# Tuning a minibinder against an Hpt domain-containing protein

The target is an Hpt domain-containing protein from a Verrucomicrobiota bacterium.

Target sequence: MGSIHSDPRQLPLLDYHQLETFAVIGVADYLRLLTEVIEDIPKQMDQIRAAIQEGNVPQILARAHGLRGLVAYFGCVAMTESLAQLEKQEHFPPAQATAIHAELQSVWQQSLAALNAWQQSLPSSSP

Starting binder: SELERLREELEERAEQLLDNFDEAREELEGEGFSEVDENAAAAALEKNRRYMRRARRILRRLA

Predicted structure:
Amino acid sequence: MGSIHSDPRQLPLLDYHQLETFAVIGVADYLRLLTEVIEDIPKQMDQIRAAIQEGNVPQILARAHGLRGLVAYFGCVAMTESLAQLEKQEHFPPAQATAIHAELQSVWQQSLAALNAWQQSLPSSSP
Amino acid sequence: SELERLREELEERAEQLLDNFDEAREELEGEGFSEVDENAAAAALEKNRRYMRRARRILRRLA
């Protein structure tokens, strides 16, 4: 039965309405910005891991919040939820740094794969 | 038009997120970071704010 769309645990990887808006807008500067953001996301995840390893809770929260806003704007729903859950944690034991990064990386890799598949379904890019 | 509506929708989302960033930044700036850690965290927040401001500016040029 398909009436679980309001269940937070069943959120999609991507907001395809927003991605279709990006495709309709199609301005080169906007696509370039998206490319820069995609390349920066793994770097920001590494910085979160490092902050956890250092036990620096304020830096963990600042970096997670910044990344959450960034991925939310570009329609990465699952990443947004994962980072929101990280921001709600009361404690960040340094021993959990690898596991937290692996969880973020897993969601990001699925999100990136979905982005690539979506992009491949669009009309071909310019010469 | 439909394009104008979609553009406004993305612009409104960007405005909401920028407001949320401002609130979070103010909260974290009062927490007594070391100078090195405070600078790194502030830079990450500002960089992400700049991405969103660029998106909003590009969308406004389409109006």

All structures and binding outcomes here are computed predictions, not laboratory measurements.

## Along the binder's second helix

The first substitution, L45D, is predicted to weaken binding compared with the starting design, our reference until something improves on it. The binder's Leu45 rests against target Ala62, whereas Asp45 finds no lasting partner. A carboxylate is probably a poor match for that nonpolar methyl group.

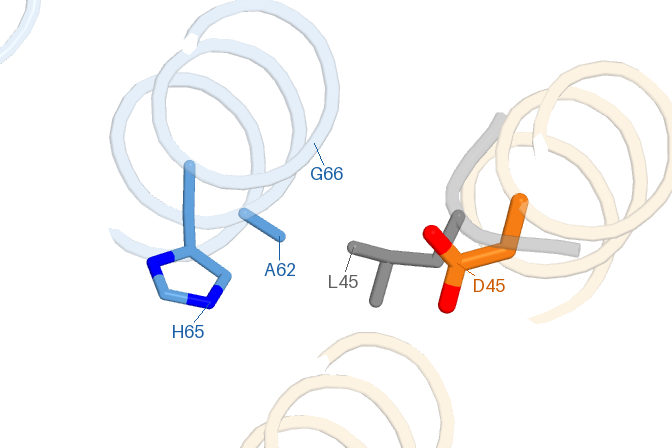
L45D near target Ala62, His65 and Gly66, with the old side chain gray, the new one orange and target residues blue. In every panel, a dashed line is a polar contact in that particular model; only those that persist from model to model count as bonds in the text.

Should the binder carry R54F, its predicted affinity falls sharply. Arg54 lies against target Leu33 and forms a salt bridge with target Glu36. The phenylalanine design cannot be placed reliably, so the cause is an inference: a ring might cover the leucine, but cannot replace the charge pair.

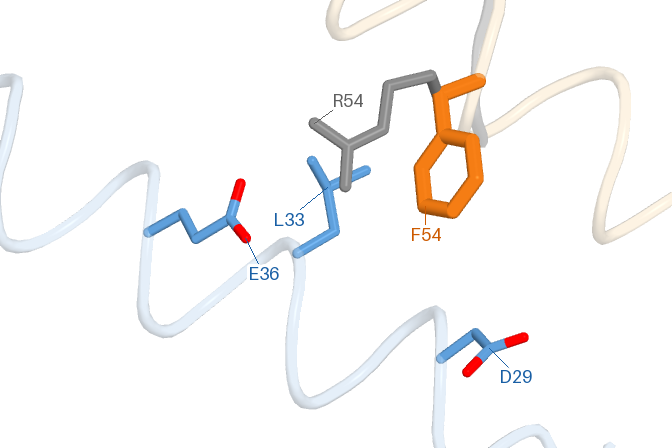
R54F beside target Asp29, Leu33 and Glu36.

Relative to the reference, A55E makes a far poorer binder in the prediction. Ala55 sits against target Tyr73, and with glutamate no dependable complex emerges. A longer, charged side chain plausibly fits badly beside that aromatic ring.

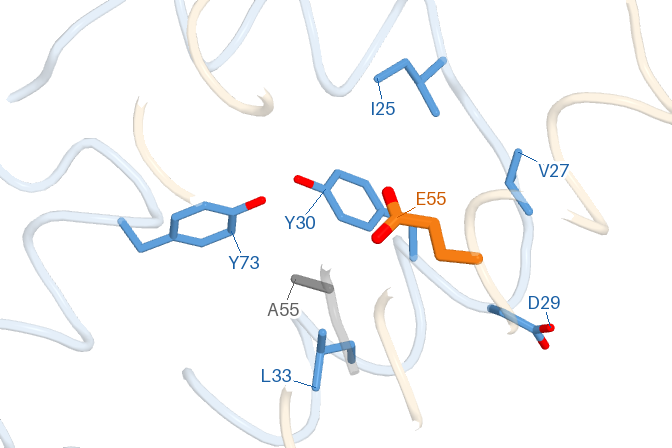
A55E laid onto the reference pose, near target Tyr30, Leu33 and Tyr73.

## Around target His65, Ala62 and Tyr30

Together, F21Q and A24Q greatly destabilize the modelled complex. On the binder's first helix, Phe21 covers target His65, Gly66 and Gly69, while Ala24 touches the same histidine. The new binding geometry is uncertain. Glycines leave a shallow surface that may prefer a hydrophobic cover, but neither substitution can be blamed alone.

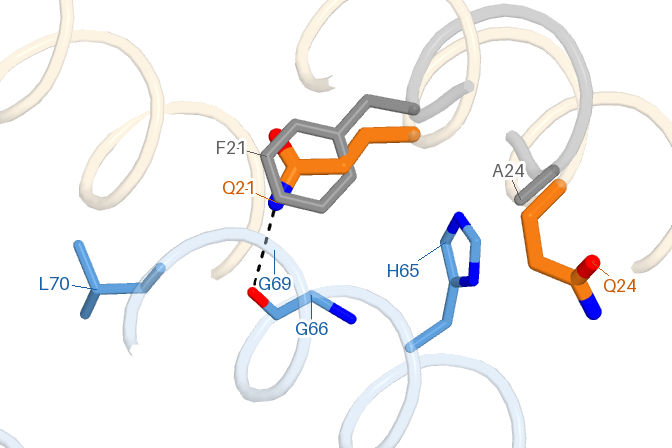
F21Q and A24Q facing target His65, Gly66 and Gly69.

On this prediction, L45K with L59I would make binding much weaker. In the reference, Leu45 meets target Ala62 and Leu59 meets target Tyr30; the new design has no trustworthy placement. A charge at binder position 45 is again a suspect, although isoleucine's different branching could also matter.

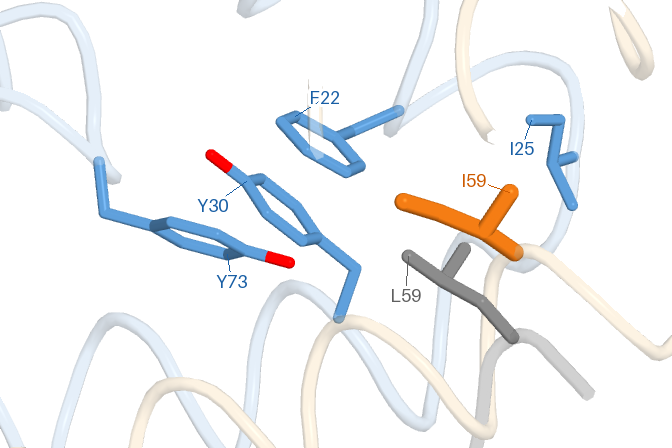
L59I among target Phe22, Ile25 and Tyr30.

With L59F alone, affinity is expected to fall. Phe59 keeps the leucine's contact with target Tyr30 and adds target Phe22 and Ile25, while binder Ala41 picks up target Pro58. These gains do not explain the loss, and they show that touching more residues need not mean fitting better.

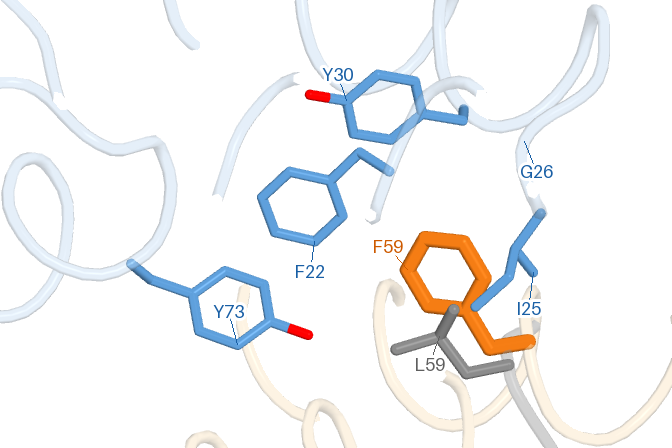
L59F among target Phe22, Ile25, Tyr30 and Tyr73.

## From target Val24 to Pro58 and Gly66

L6A gives a better predicted binder and becomes the new reference. Leu6, early in the first helix, leans on target Thr21, whereas Ala6 meets target Val24. Binder Glu2, Leu10 and Ala41 gain contacts with target Val24, Ile25 and Pro58, respectively, while binder Ala14 and Ala55 lose target Tyr73. The smaller side chain may let the helices settle differently.

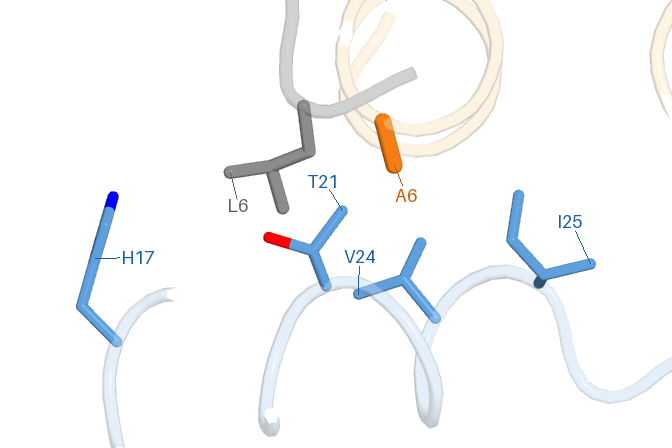
L6A beside target Thr21, Val24 and Ile25.

The computed outcome of R13T with A41S is a less stable complex. Arg13 hydrogen-bonds to target Gln18 and lies against both it and target Tyr73; Thr13 keeps only the tyrosine. Ser41 trades alanine's packing on target Pro58 for a hydrogen bond to its backbone, and binder Asp37 loses touch with that proline. Either substitution could be responsible.

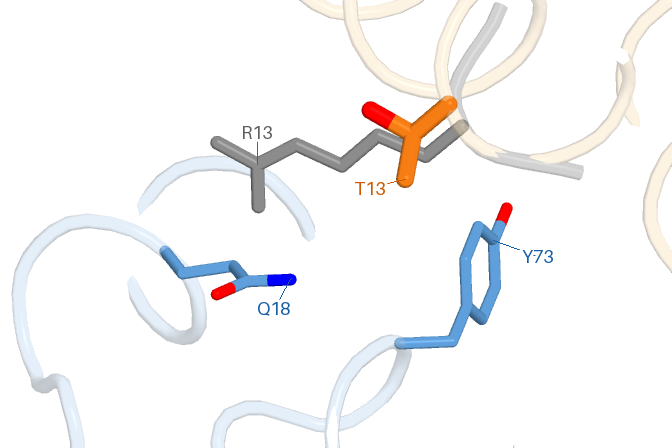
R13T near target Gln18 and Tyr73.

N48F is predicted to make binding much weaker. Midway along the second helix, Asn48 hydrogen-bonds to target Gln44 and the backbone of target Gly66, nestling against that glycine and target Leu70. Phenylalanine yields no convincing bound arrangement, probably because its ring is bulky and cannot supply those bonds.

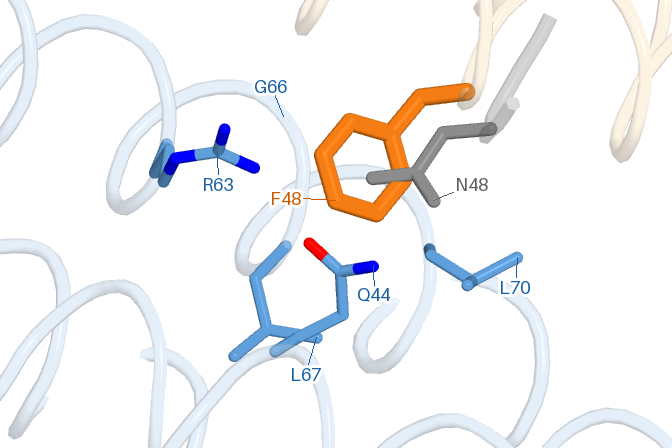
N48F among target Gln44, Gly66 and Leu70.

Should the binder carry A41K, its computed affinity drops steeply. Ala41 tucks against target Pro58, and the lysine design cannot be positioned with any certainty. The helices may approach too closely here for a long, charged side chain.

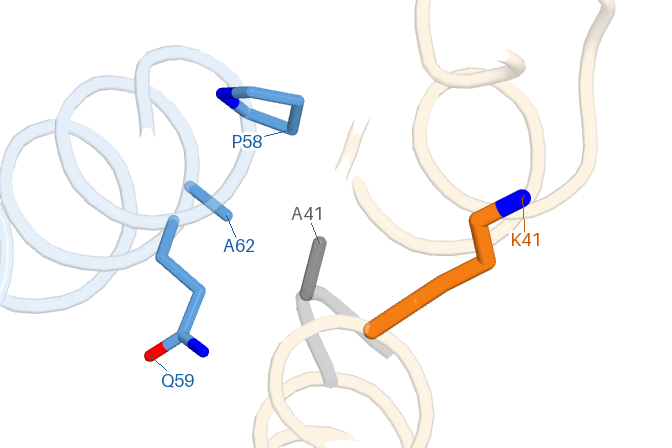
A41K laid onto the reference pose, near target Pro58, Gln59 and Ala62.

## Target His65 and the polar contacts at Asp40 and Gln59

Relative to the reference, L17V with N20S makes a better predicted binder, and both are carried forward. Val17 preserves the leucine's contacts with target Gly69 and Tyr73. Where Asn20 only grazes target His65, Ser20 hydrogen-bonds to it, including through a backbone interaction. Binder Ala14 also regains target Tyr73. The new bonds are a plausible explanation, but the substitutions are not tested separately.

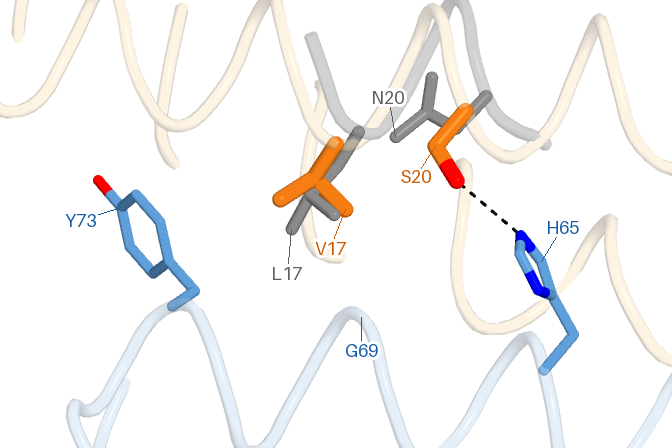
L17V and N20S facing target His65, Gly69 and Tyr73.

Y51F leaves the modelled complex about as stable as before and is not kept. Tyr51 contacts target Leu33, Val37, Asp40 and Leu70 and hydrogen-bonds to the aspartate. Phe51 loses that bond and target Leu33 but retains the other packing, suggesting that the ring matters more than its hydroxyl.

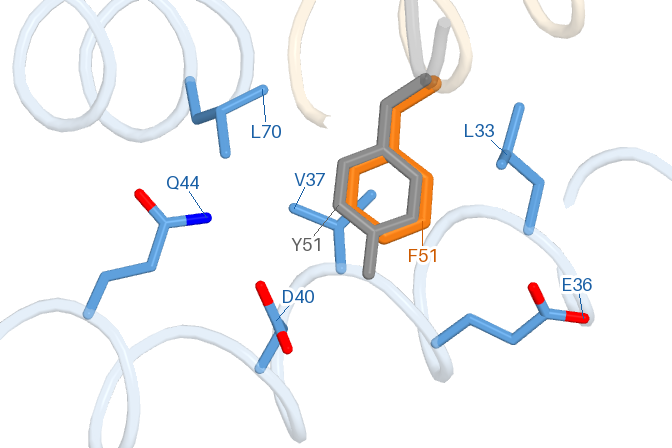
Y51F among target Leu33, Val37, Asp40 and Leu70.

On this prediction, A40E would make little difference to binding, so the reference stands. Ala40 already touches target Gln59, and Glu40 adds a hydrogen bond to it. Competition from water may cancel the benefit of that bond.

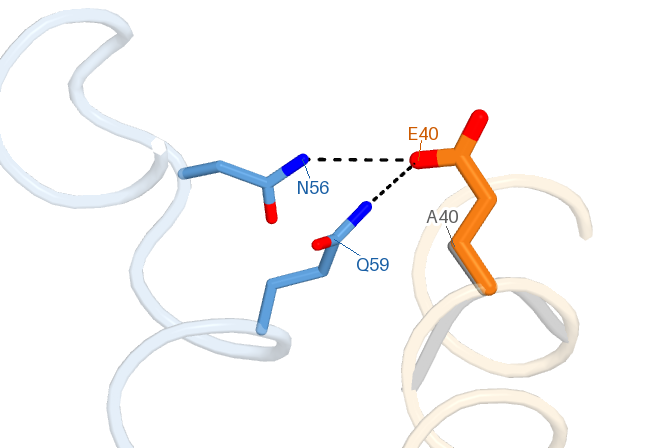
A40E near target Asn56 and Gln59.

With A24K, affinity is expected to rise, and this design becomes the reference. Lys24 keeps the alanine's packing against target His65 and reaches target Glu87 to form a salt bridge. Binder Leu28 also gains target Leu61. Lysine seems to suit both needs, offering a hydrocarbon stem to the histidine and a positive tip to the glutamate.

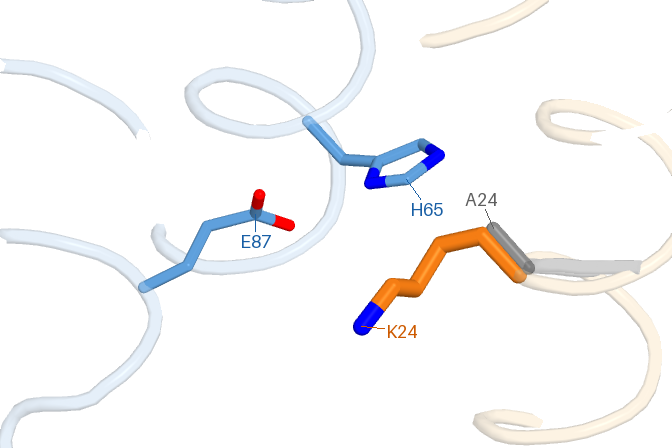
A24K beside target His65 and Glu87.

## Hydrophobic contacts on the binder's first helix

F21L gives a roughly equivalent predicted binder and is not adopted. Phe21 spans target His65, Gly66 and Gly69, while Leu21 only brushes the first two. Binder Glu9 gains target Thr21, but binder Ala55 and Leu59 lose target Tyr73 and Ile25, respectively. The aromatic ring appears dispensable in this background, at least when another hydrophobic residue replaces it.

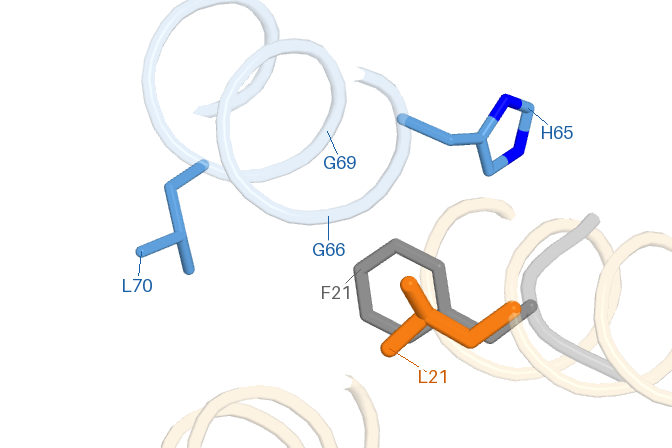
F21L facing target His65, Gly66 and Gly69.

L3T leaves the computed stability essentially unchanged, so Leu3 stays. The leucine rests on target Val24 and Ile25, which threonine scarcely reaches. Target Ile25 gains binder Ala6 as a neighbor and loses binder Leu10. Packing at this tip of the helix seems adaptable.

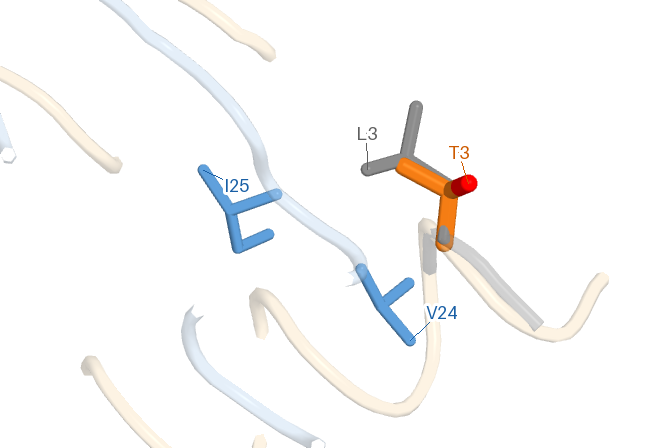
L3T beside target Val24 and Ile25.

## Around target Ala62 and Arg63

L45Y is predicted to weaken binding. Tyr45 retains the leucine's contact with target Ala62, hydrogen-bonds to its backbone and reaches target Gly66. However, binder Lys24 loses its salt bridge to target Glu87, and binder Asn48 stops packing against target Gly66. The larger ring may win its contacts at its neighbors' expense.

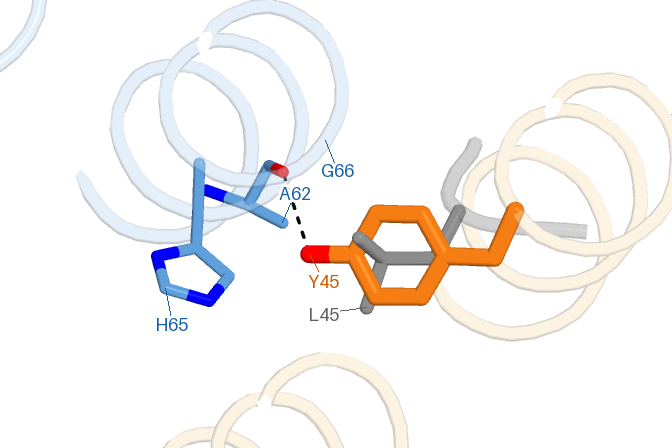
L45Y near target Ala62, His65 and Gly66.

Should the binder carry K47Q, its predicted affinity holds about steady, and the reference is unchanged. Lys47 forms a salt bridge with target Asp40; Gln47 instead hydrogen-bonds to target Arg63, while binder Ala40 loses target Gln59. One polar interaction apparently substitutes for the other.

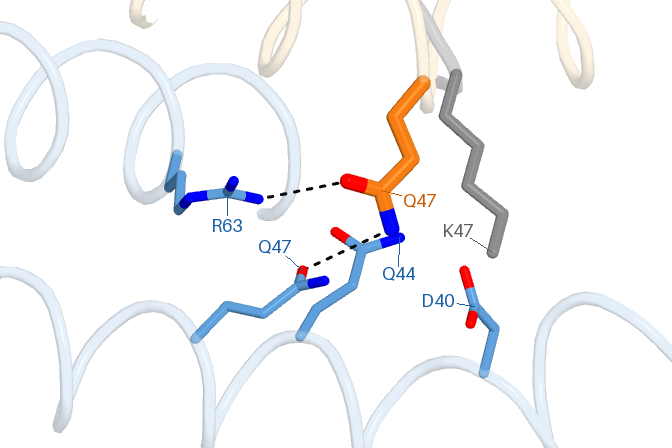
K47Q near target Asp40, Gln44 and Arg63.

Relative to the reference, L45H makes a poorer predicted binder. His45 exchanges the leucine's packing on target Ala62 for a hydrogen bond to its backbone. Binder Ser20 loses its bonds to target His65, and binder Phe21 loses target Gly69. Taken with the other replacements, this suggests that the site favors an aliphatic side chain of leucine's size.

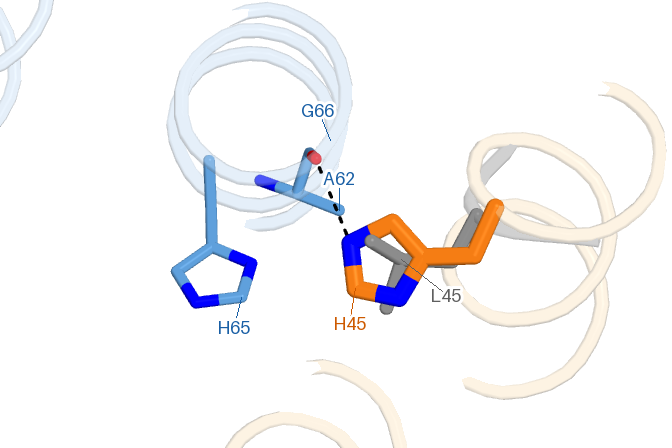
L45H near target Ala62, His65 and Gly66.

## The interface as a whole

The best design carries L6A, L17V, N20S and A24K. It is predicted to bind far better than the start, with a confidently modelled interface.

Final binder: SELERAREELEERAEQVLDSFDEKREELEGEGFSEVDENAAAAALEKNRRYMRRARRILRRLA

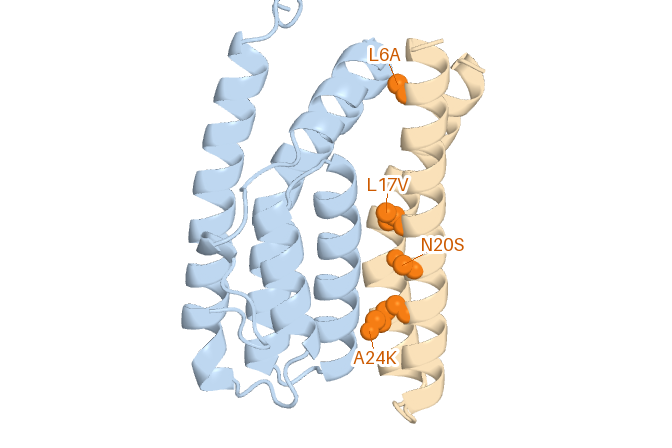
The final complex, with the target pale blue, the binder pale orange and the substituted side chains as orange spheres.

On the binder's first helix, the predictions favor a small residue at position 6 and a long, positive one at 24 that can reach target Glu87. They also favor Val17 and Ser20 as a pair, combining nonpolar packing with hydrogen bonds to target His65.

On the second helix, they favor leucine at 45 and 59, alanine at 41 and 55, a hydrogen-bonding asparagine at 48, and arginine at 54 opposite target Glu36. Binder positions 3, 21, 40, 47 and 51 tolerate the single substitutions tried, though those at 21 and 51 remain hydrophobic.

The predictions argue against long, charged residues at binder positions 41 and 55, charges or polar rings at 45, and phenylalanine at 48, 54 or 59. They also disfavor the pairs F21Q with A24Q and R13T with A41S. An added hydrogen bond or a larger side chain is no guarantee of better predicted binding, so check what each substitution costs elsewhere in the interface.